The target was a contact-dependent growth inhibition system immunity protein from Micromonospora, or possibly one domain of it.

Target sequence: MATIEQLERSVWPDPGSDASFLVTRCAHLRRKPLAEFTVEDLRMMLGQEIGVPALLPLAVQVLLRDPLVEGDYYPGDLLSNVLRLPD

Starting antibody Fv, with heavy and light chains each numbered sequentially: VH: QVQLVQSGAEMKKPGSSVKVSCKASGGTSNKYLLDWVRQAPGQGLEWMGGIISILGATKYAEKFQGRLTITADRATNTAYMELSSLRFEDTAIYYCARWQVYKGLPVPGAYWGQGTLVTVSS VL: DIVMTQSPLSLPVTPGEPASISCRSNQSLVRSNGNRYLNWYLQRPGQSPQVLIYFGSNRAPGVPDRFSGSGSGTDFTLKISRVEAEDVGVYYCMQILHTPYTFGPGTKVDIK

Here is the predicted structure of the unmutated complex.
Amino acid sequence: MATIEQLERSVWPDPGSDASFLVTRCAHLRRKPLAEFTVEDLRMMLGQEIGVPALLPLAVQVLLRDPLVEGDYYPGDLLSNVLRLPD
Amino acid sequence: QVQLVQSGAEMKKPGSSVKVSCKASGGTSNKYLLDWVRQAPGQGLEWMGGIISILGATKYAEKFQGRLTITADRATNTAYMELSSLRFEDTAIYYCARWQVYKGLPVPGAYWGQGTLVTVSS
Amino acid sequence: DIVMTQSPLSLPVTPGEPASISCRSNQSLVRSNGNRYLNWYLQRPGQSPQVLIYFGSNRAPGVPDRFSGSGSGTDFTLKISRVEAEDVGVYYCMQILHTPYTFGPGTKVDIK
Repeated sequence: MATIEQLERSVWPDPGSDASFLVTRCAHLRRKPLAEFTVEDLRMMLGQEIGVPALLPLAVQVLLRDPLVEGDYYPGDLLSNVLRLPD
Repeated sequence: QVQLVQSGAEMKKPGSSVKVSCKASGGTSNKYLLDWVRQAPGQGLEWMGGIISILGATKYAEKFQGRLTITADRATNTAYMELSSLRFEDTAIYYCARWQVYKGLPVPGAYWGQGTLVTVSS
Repeated sequence: DIVMTQSPLSLPVTPGEPASISCRSNQSLVRSNGNRYLNWYLQRPGQSPQVLIYFGSNRAPGVPDRFSGSGSGTDFTLKISRVEAEDVGVYYCMQILHTPYTFGPGTKVDIK
């Protein structure tokens, strides 16, 4: 099962004990199998612009079923992060 | 402000196809959700389908599946709909309508094109 | 498909008076998050529709505070506290819970 770390062929250093929740969670998610990603995982990672080539197709399929799907924050929070992505 | 400019009115015969364009004003994001909505003369509004401009993913109302195609060209910030096998009942004004995020909530029909009259007659 | 109805279908009004439009759905438009997946649009004569109210009660930018949305579940109301001449047109509710998104049949507001 593919992970962002495998697809990018790049290993991030482990975050230090002082790292924020966001930094620690994103580092963890780079090693998570893509098939196991939740809506909130997609929302967070795309909001940080991490793993975009791998995650964007997954997010678009989720949004086709329901553009107003909600991660942890509000209806359409995943959609909002997708629409803010740079080119 | 965002302006959506649609192509001009069309006179079509039954069995033919029509393609309507919807171009966003300059400076407008090319990452969006856009719907096509039609309104037969003297009637209400009918959602036909929509597109996510990123990767061009589309969803159609079942009644239009098979004869409606929605596309988007991000380079020109222009969306299209094409409706085939036209019938007299397809006579309507066709609107494009973009979603916009208002206070963190995505809202369909935040911006609308001016509408394109398609008349199907023999 | 979610069926939307509106009442009344025609609403003659006197300027300065309040107006009230009802919208009903055949299934709840509220998700477990408490949000109401129902919008209101106005189509003035000869114009494209414009959004007035989103997610049950939020006014879109530029919409005057005389417009308010309320309700939950299957029953929603749009109120105009003091009707003005520019409020003439057809008001549509729209459910945004499930595709195909569906509109009510419209309520035509006209001056007496």

All structures and outcomes here were computed, with each verdict resting on a predicted interface and none on an experiment.

## Design 1: heavy 31

Replacing heavy lysine 31 with asparagine, in CDR-H1, improved the modelled interface, and this design became the incumbent. Lysine had formed a salt bridge with target Asp87. Asparagine hydrogen-bonded to it instead, keeping the contact with target Leu83 and the bond to the backbone of target Leu85. A compact, neutral amide apparently suited this site better than a long, charged side chain.

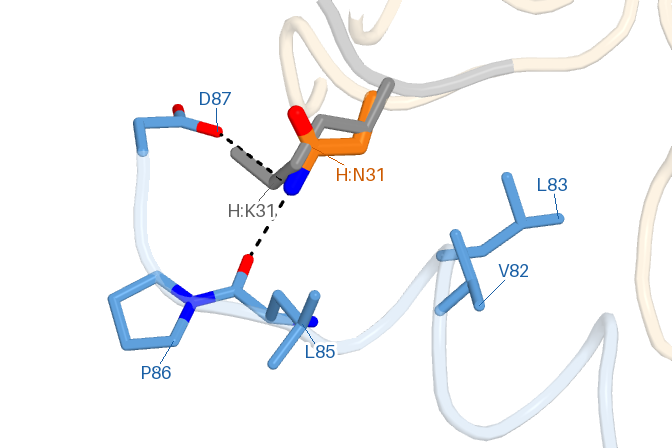
Heavy lysine 31 (gray, old) to asparagine (orange, new), with target Leu83, Leu85 and Asp87 (blue). These views use one predicted model apiece and draw its polar contacts as dashes; the text goes by what most predictions agree on, which may be fewer bonds.

## Design 2: heavy 54

Changing heavy isoleucine 54 to arginine, in CDR-H2, left the modelled interface about level, so the incumbent stayed. Arginine still lay against target Leu56 but exchanged contact with target Val82 for a hydrogen bond to the backbone of target Pro86. Polar gains may have offset the hydrophobic loss.

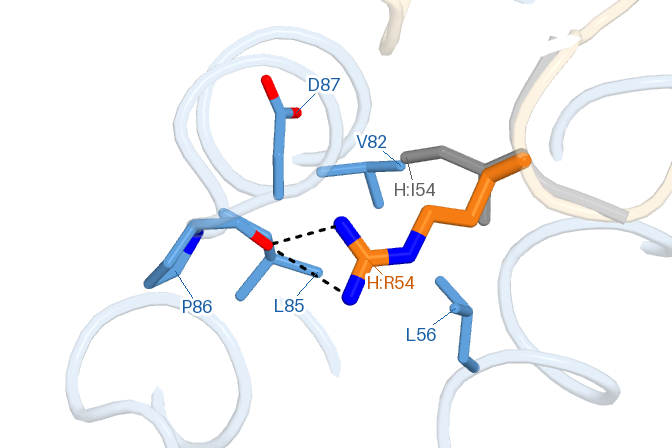
Heavy isoleucine 54 to arginine, with target Leu56, Val82 and Pro86.

## Design 3: heavy 31

With heavy asparagine 31 changed to aspartate, the modelled interface deteriorated sharply. The hydrogen bonds to target Leu85 and Asp87 disappeared, as did the contact with target Leu83. Aspartate resembles asparagine in shape, but it lacks the amide donor and placed a negative charge near Asp87, probably causing repulsion.

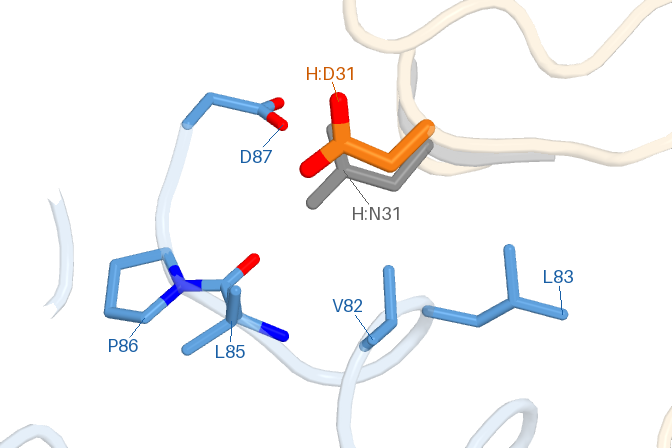
Heavy asparagine 31 to aspartate, with target Leu83, Leu85 and Asp87.

## Design 4: light 96

The replacement of light isoleucine 96 with tryptophan, in CDR-L3, underperformed badly in silico. Both residues met target Leu68, but heavy Leu33, Trp99 and Leu105 now lost their respective contacts with target Pro67, Leu68 and Pro75. The bulky ring may have pushed this target loop away from the heavy chain.

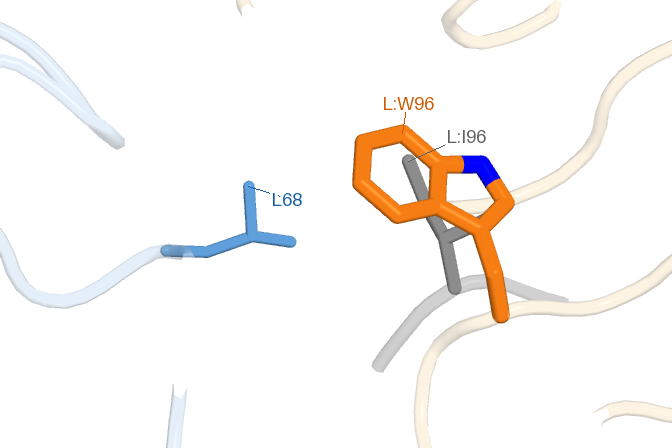
Light isoleucine 96 to tryptophan, with target Leu68.

## Design 5: heavy 32

Changing heavy tyrosine 32 to lysine caused a large deterioration in the model. Tyrosine had only grazed target Leu83, whereas lysine bonded to the backbone of target Leu83 and Leu85 and formed a salt bridge with target Asp87. However, heavy Asn31 lost its hold on those leucines, and heavy Leu33 left target Pro67. The new bonds seemingly came at the neighbours' expense.

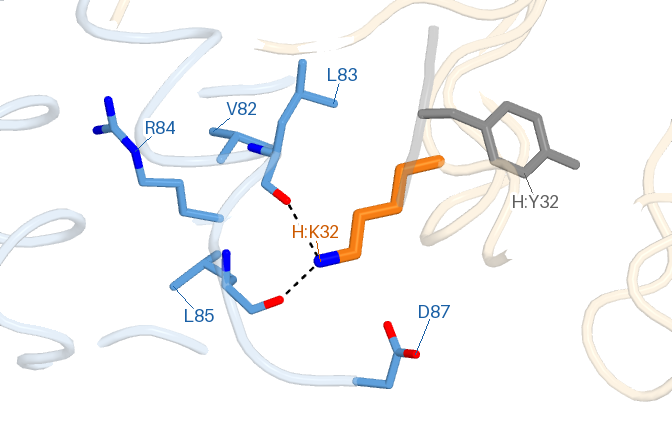
Heavy tyrosine 32 to lysine, with target Leu83, Leu85 and Asp87.

## Design 6: heavy 101

Heavy valine 101 to isoleucine, in CDR-H3, made no appreciable difference in silico and was not kept. Either side chain only brushed target Ser80, so the extra carbon apparently found little to do.

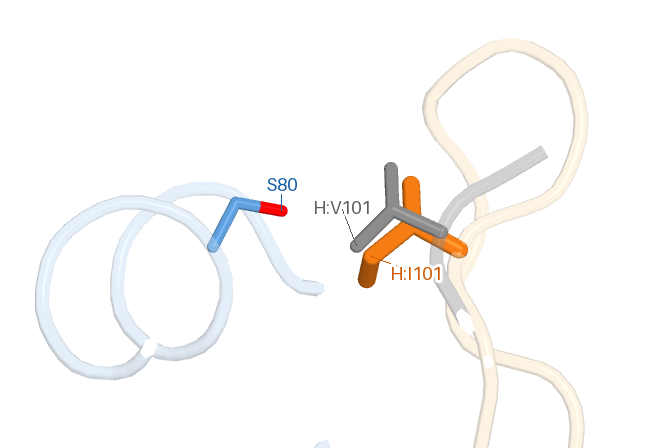
Heavy valine 101 to isoleucine, with target Ser80.

## Design 7: heavy 106

When heavy proline 106 was changed to serine, the modelled interface deteriorated. Proline had nestled against target Leu68, Gly76 and Leu79, which serine scarcely reached, and light Asn35 also lost target Pro75. The proline ring probably supplied both a nonpolar surface and rigidity in CDR-H3.

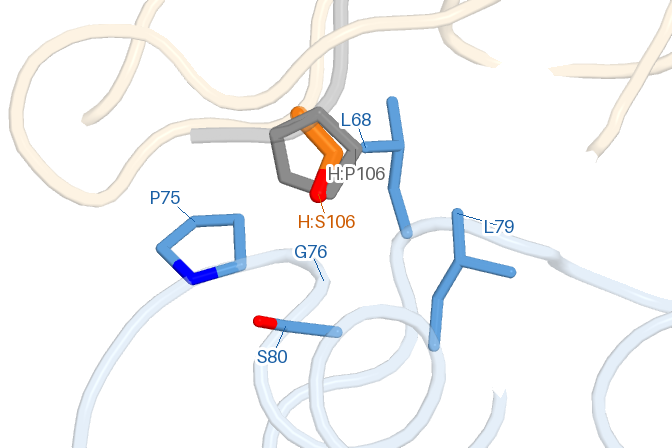
Heavy proline 106 to serine, with target Leu68, Gly76 and Leu79.

## Design 8: light 37

Light tyrosine 37 to leucine, in CDR-L1, underperformed the incumbent in silico. Tyrosine had spanned target Leu68 and Pro75, while leucine reached only Leu68. New contacts between light Arg31 and target Leu68 apparently could not make up for the missing ring.

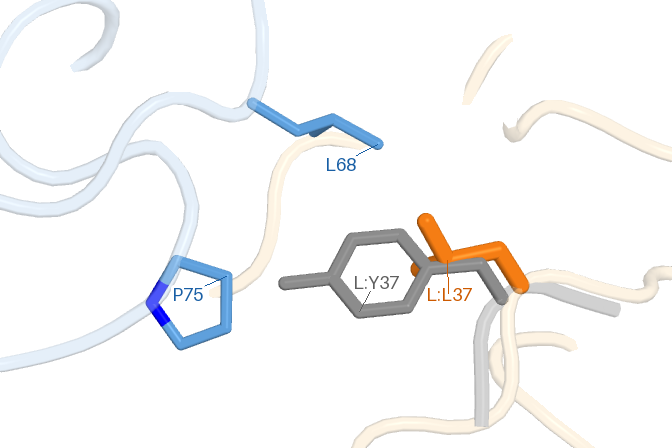
Light tyrosine 37 to leucine, with target Leu68 and Pro75.

## Design 9: heavy 30, 31 and 54

This design changed heavy asparagine 30 to aspartate, asparagine 31 to serine and isoleucine 54 to leucine, and the modelled interface deteriorated greatly. Asp30 brought a like charge close to target Asp87, Ser31 lost the hydrogen bonds of asparagine, and Leu54 kept target Leu56 but not Val82. Any of these could have contributed.

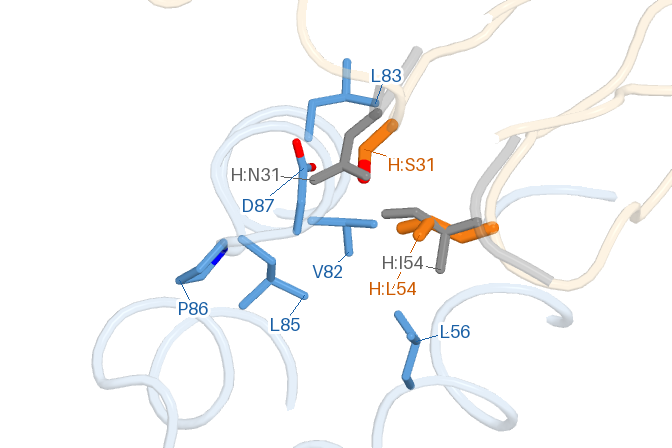
Heavy asparagine 31 to serine and isoleucine 54 to leucine, with target Leu56, Val82, Leu85 and Asp87.

## Design 10: heavy 33 and 106, light 96

Together, heavy leucine 33 to phenylalanine, heavy proline 106 to glutamate and light isoleucine 96 to serine underperformed by a wide margin in silico. Phe33 preserved contact with target Pro67 and Leu79, and Glu106 gained a hydrogen bond to target Ser80. Yet both Glu106 and Ser96 lost close contact with target Leu68, a plausible cause that this combination could not isolate.

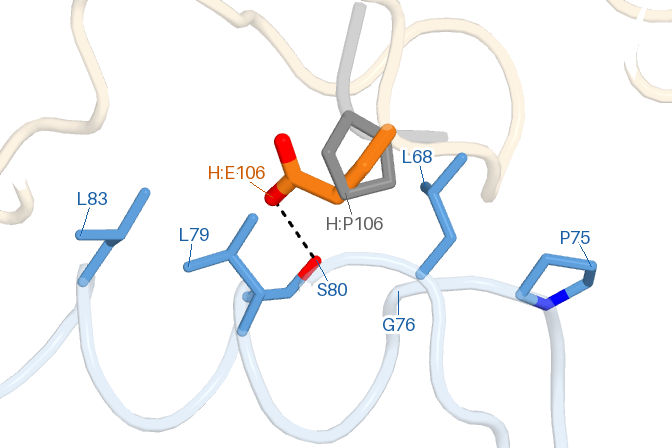
Heavy proline 106 to glutamate, with target Leu68, Gly76, Leu79 and Ser80.

## Design 11: light 31

Replacing light arginine 31 with phenylalanine made the modelled interface deteriorate severely. The salt bridge with target Asp66 vanished, the ring found no lasting partner, and light Tyr37 lost target Pro75. The charge pair probably helped anchor CDR-L1.

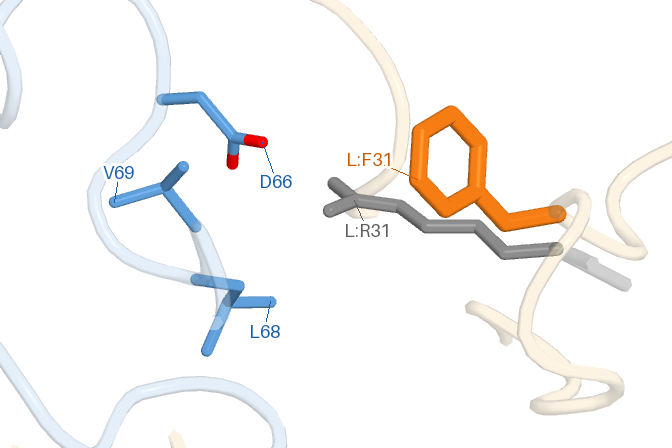
Light arginine 31 to phenylalanine, with target Asp66 and Leu68.

## Design 12: heavy 105

Heavy leucine 105 to isoleucine outperformed the incumbent in silico and succeeded it. Leucine had rested on target Pro75, whereas isoleucine only skimmed target Tyr74, Pro75 and Ser80, so its own contacts did not explain the gain. The backbone of heavy Gly104 acquired a hydrogen bond to target Ser80, suggesting that branching nearer the main chain had adjusted CDR-H3.

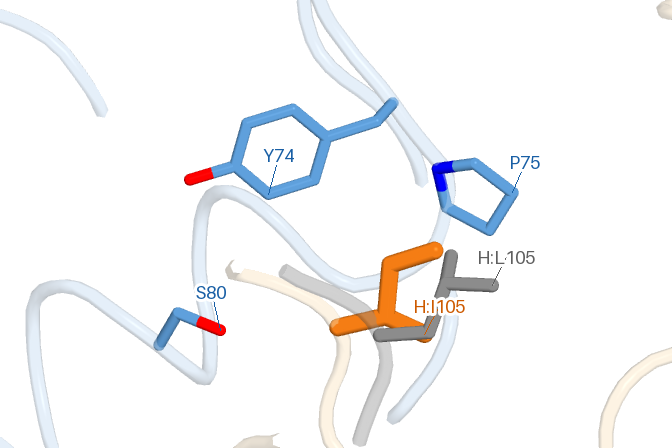
Heavy leucine 105 to isoleucine, with target Tyr74, Pro75 and Ser80.

## Design 13: light 38

The modelled interface was essentially unchanged by light leucine 38 to valine, and the incumbent remained. Neither residue made sustained contact with the target.

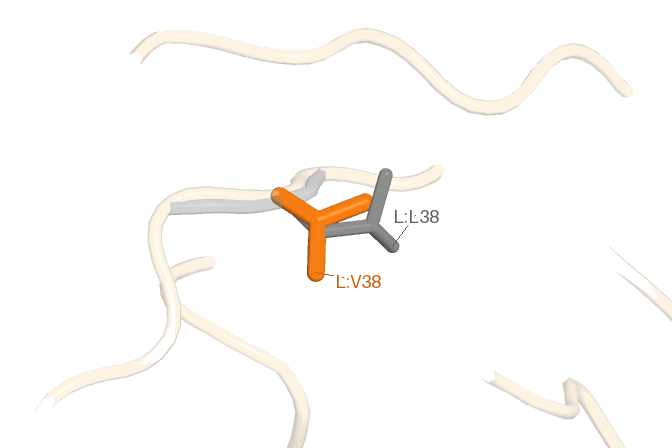
Light leucine 38 to valine, with no target residue near enough to draw.

## Design 14: heavy 28 and 54, light 37

Combining heavy threonine 28 to valine, heavy isoleucine 54 to threonine and light tyrosine 37 to valine made the modelled interface deteriorate. Val28 lost a marginal contact with target Asp87, Thr54 retained target Leu56, and Val37 hardly reached target Leu68. Heavy Trp99 also lost target Leu68 and Leu79, and the heavy Gly104 hydrogen bond disappeared. The result echoed design 8, though no single replacement could be blamed.

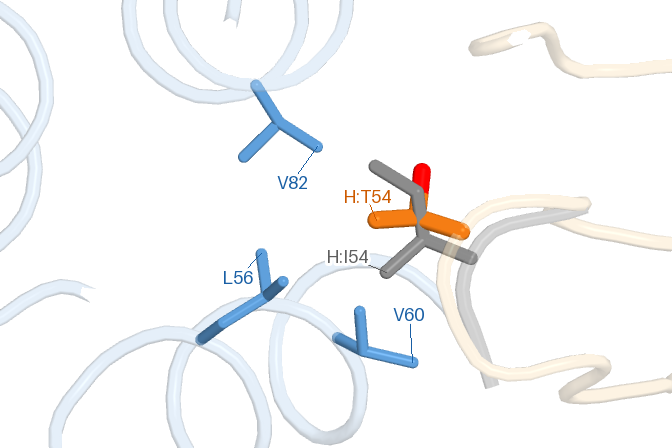
Heavy isoleucine 54 to threonine, with target Leu56, Val60 and Val82.

## Design 15: heavy 55, 58 and 107

With heavy leucine 55 to alanine, threonine 58 to alanine and valine 107 to isoleucine, the modelled interface improved, giving a new incumbent. Ala55 kept target Val60 but gave up Pro57. Position 58 still only grazed target Leu64, and position 107 remained out of contact. Elsewhere, heavy Asn31 added hydrogen bonds to the backbone of target Val82 and Leu83, and heavy Leu33 regained target Leu79. A smaller CDR-H2 may have let the heavy chain settle closer, but the credit belonged to the set.

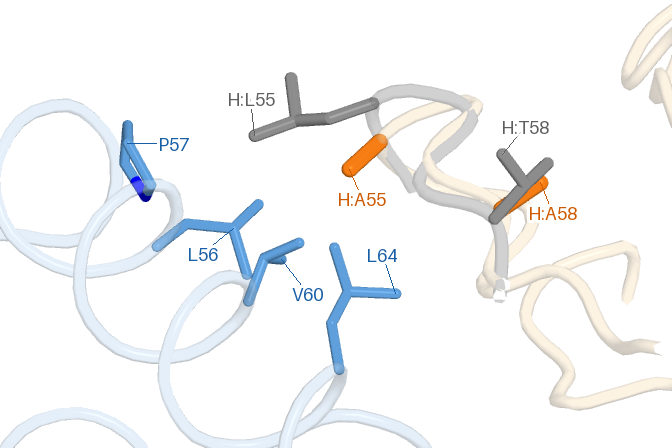
Heavy leucine 55 and threonine 58 to alanine, with target Pro57, Val60 and Leu64.

## Design 16: heavy 31

Changing heavy asparagine 31 to arginine underperformed in silico. Arginine formed a salt bridge with target Asp87 and kept the bond to target Leu85, but lost those to the backbone of target Val82 and Leu83. As with lysine, charge pairing seemed worth less than the close fit of asparagine at this helix end.

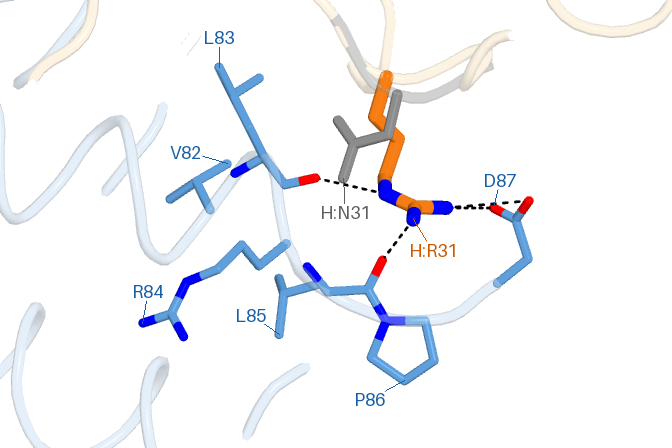
Heavy asparagine 31 to arginine, with target Val82, Leu83, Leu85 and Asp87.

## Design 17: heavy 29 and 30, light 37

Heavy serine 29 to isoleucine, heavy asparagine 30 to aspartate and light tyrosine 37 to tryptophan jointly underperformed in silico. Both heavy positions lost touch with target Asp87, while Trp37 held target Pro75 but not Leu68. The losses at these separate sites could not be weighed individually.

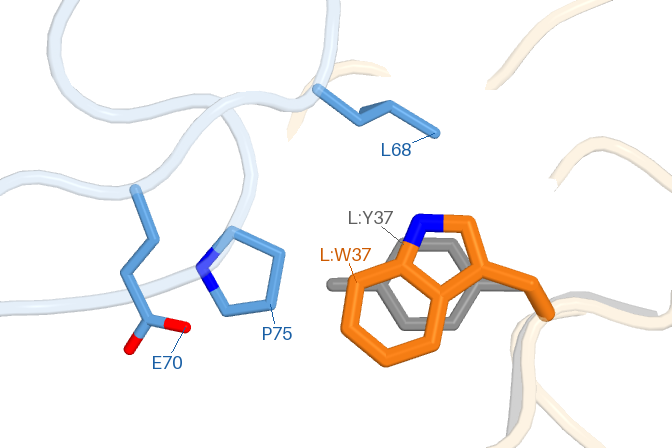
Light tyrosine 37 to tryptophan, with target Leu68, Glu70 and Pro75.

## Design 18: heavy 105, light 33 and 96

After heavy isoleucine 105 to leucine, light asparagine 33 to glutamine and light isoleucine 96 to serine, the modelled interface deteriorated steeply. Leu105 lay against target Tyr74 and Pro75, and Gln33 shifted its hydrogen bond from target Glu70 to the backbone of target Gly71. Ser96 again scarcely met target Leu68. That loss and the reversal of design 12 were both plausible contributors.

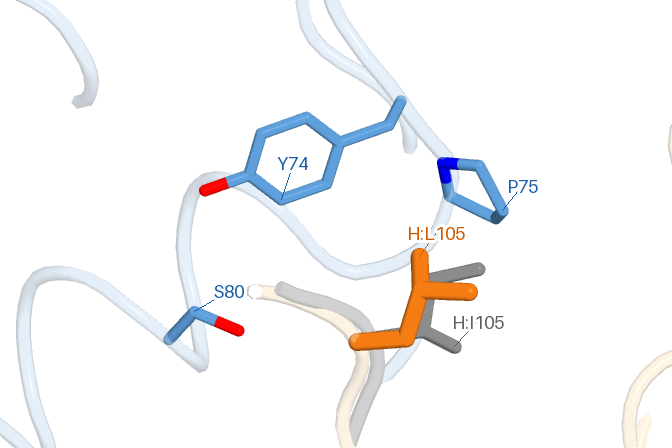
Heavy isoleucine 105 to leucine, with target Tyr74, Pro75 and Ser80.

## The final design and the target's preferences

Design 15 was the best overall, far outperforming the start in silico with a confidently predicted interface. It carried heavy Asn31, Ala55, Ala58, Ile105 and Ile107.

Final sequence: VH: QVQLVQSGAEMKKPGSSVKVSCKASGGTSNNYLLDWVRQAPGQGLEWMGGIISIAGAAKYAEKFQGRLTITADRATNTAYMELSSLRFEDTAIYYCARWQVYKGIPIPGAYWGQGTLVTVSS VL: DIVMTQSPLSLPVTPGEPASISCRSNQSLVRSNGNRYLNWYLQRPGQSPQVLIYFGSNRAPGVPDRFSGSGSGTDFTLKISRVEAEDVGVYYCMQILHTPYTFGPGTKVDIK

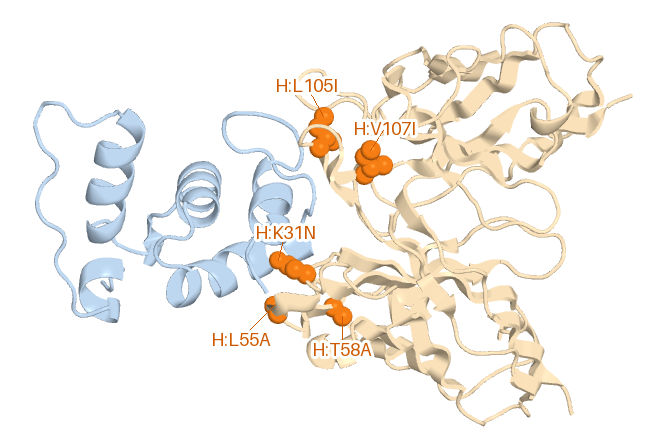
The final complex, with the target pale blue, the binder pale orange and side chains differing from the start as orange spheres.

The predictions favored a well-fitted nonpolar centre. Heavy Leu33, Trp99 and Pro106, with light Tyr37, Phe55 and Ile96, covered target Pro67, Leu68, Pro75 and Leu79. Proline at heavy 106, tyrosine at light 37 and a medium-sized hydrophobic side chain at light 96 were preferred to every alternative tried. Isoleucine was favored at heavy 105, while CDR-H2 covered target Leu56, Val60 and Leu64 and accommodated alanine at heavy 55.

Around this centre, the predictions favored specific polar partners: asparagine at heavy 31 for the backbone of target Val82, Leu83 and Leu85, and arginine at light 31 for target Asp66. They disfavored negative charge near target Asp87, excess bulk or small polar residues beside target Leu68, and new salt bridges gained at the cost of existing backbone hydrogen bonds.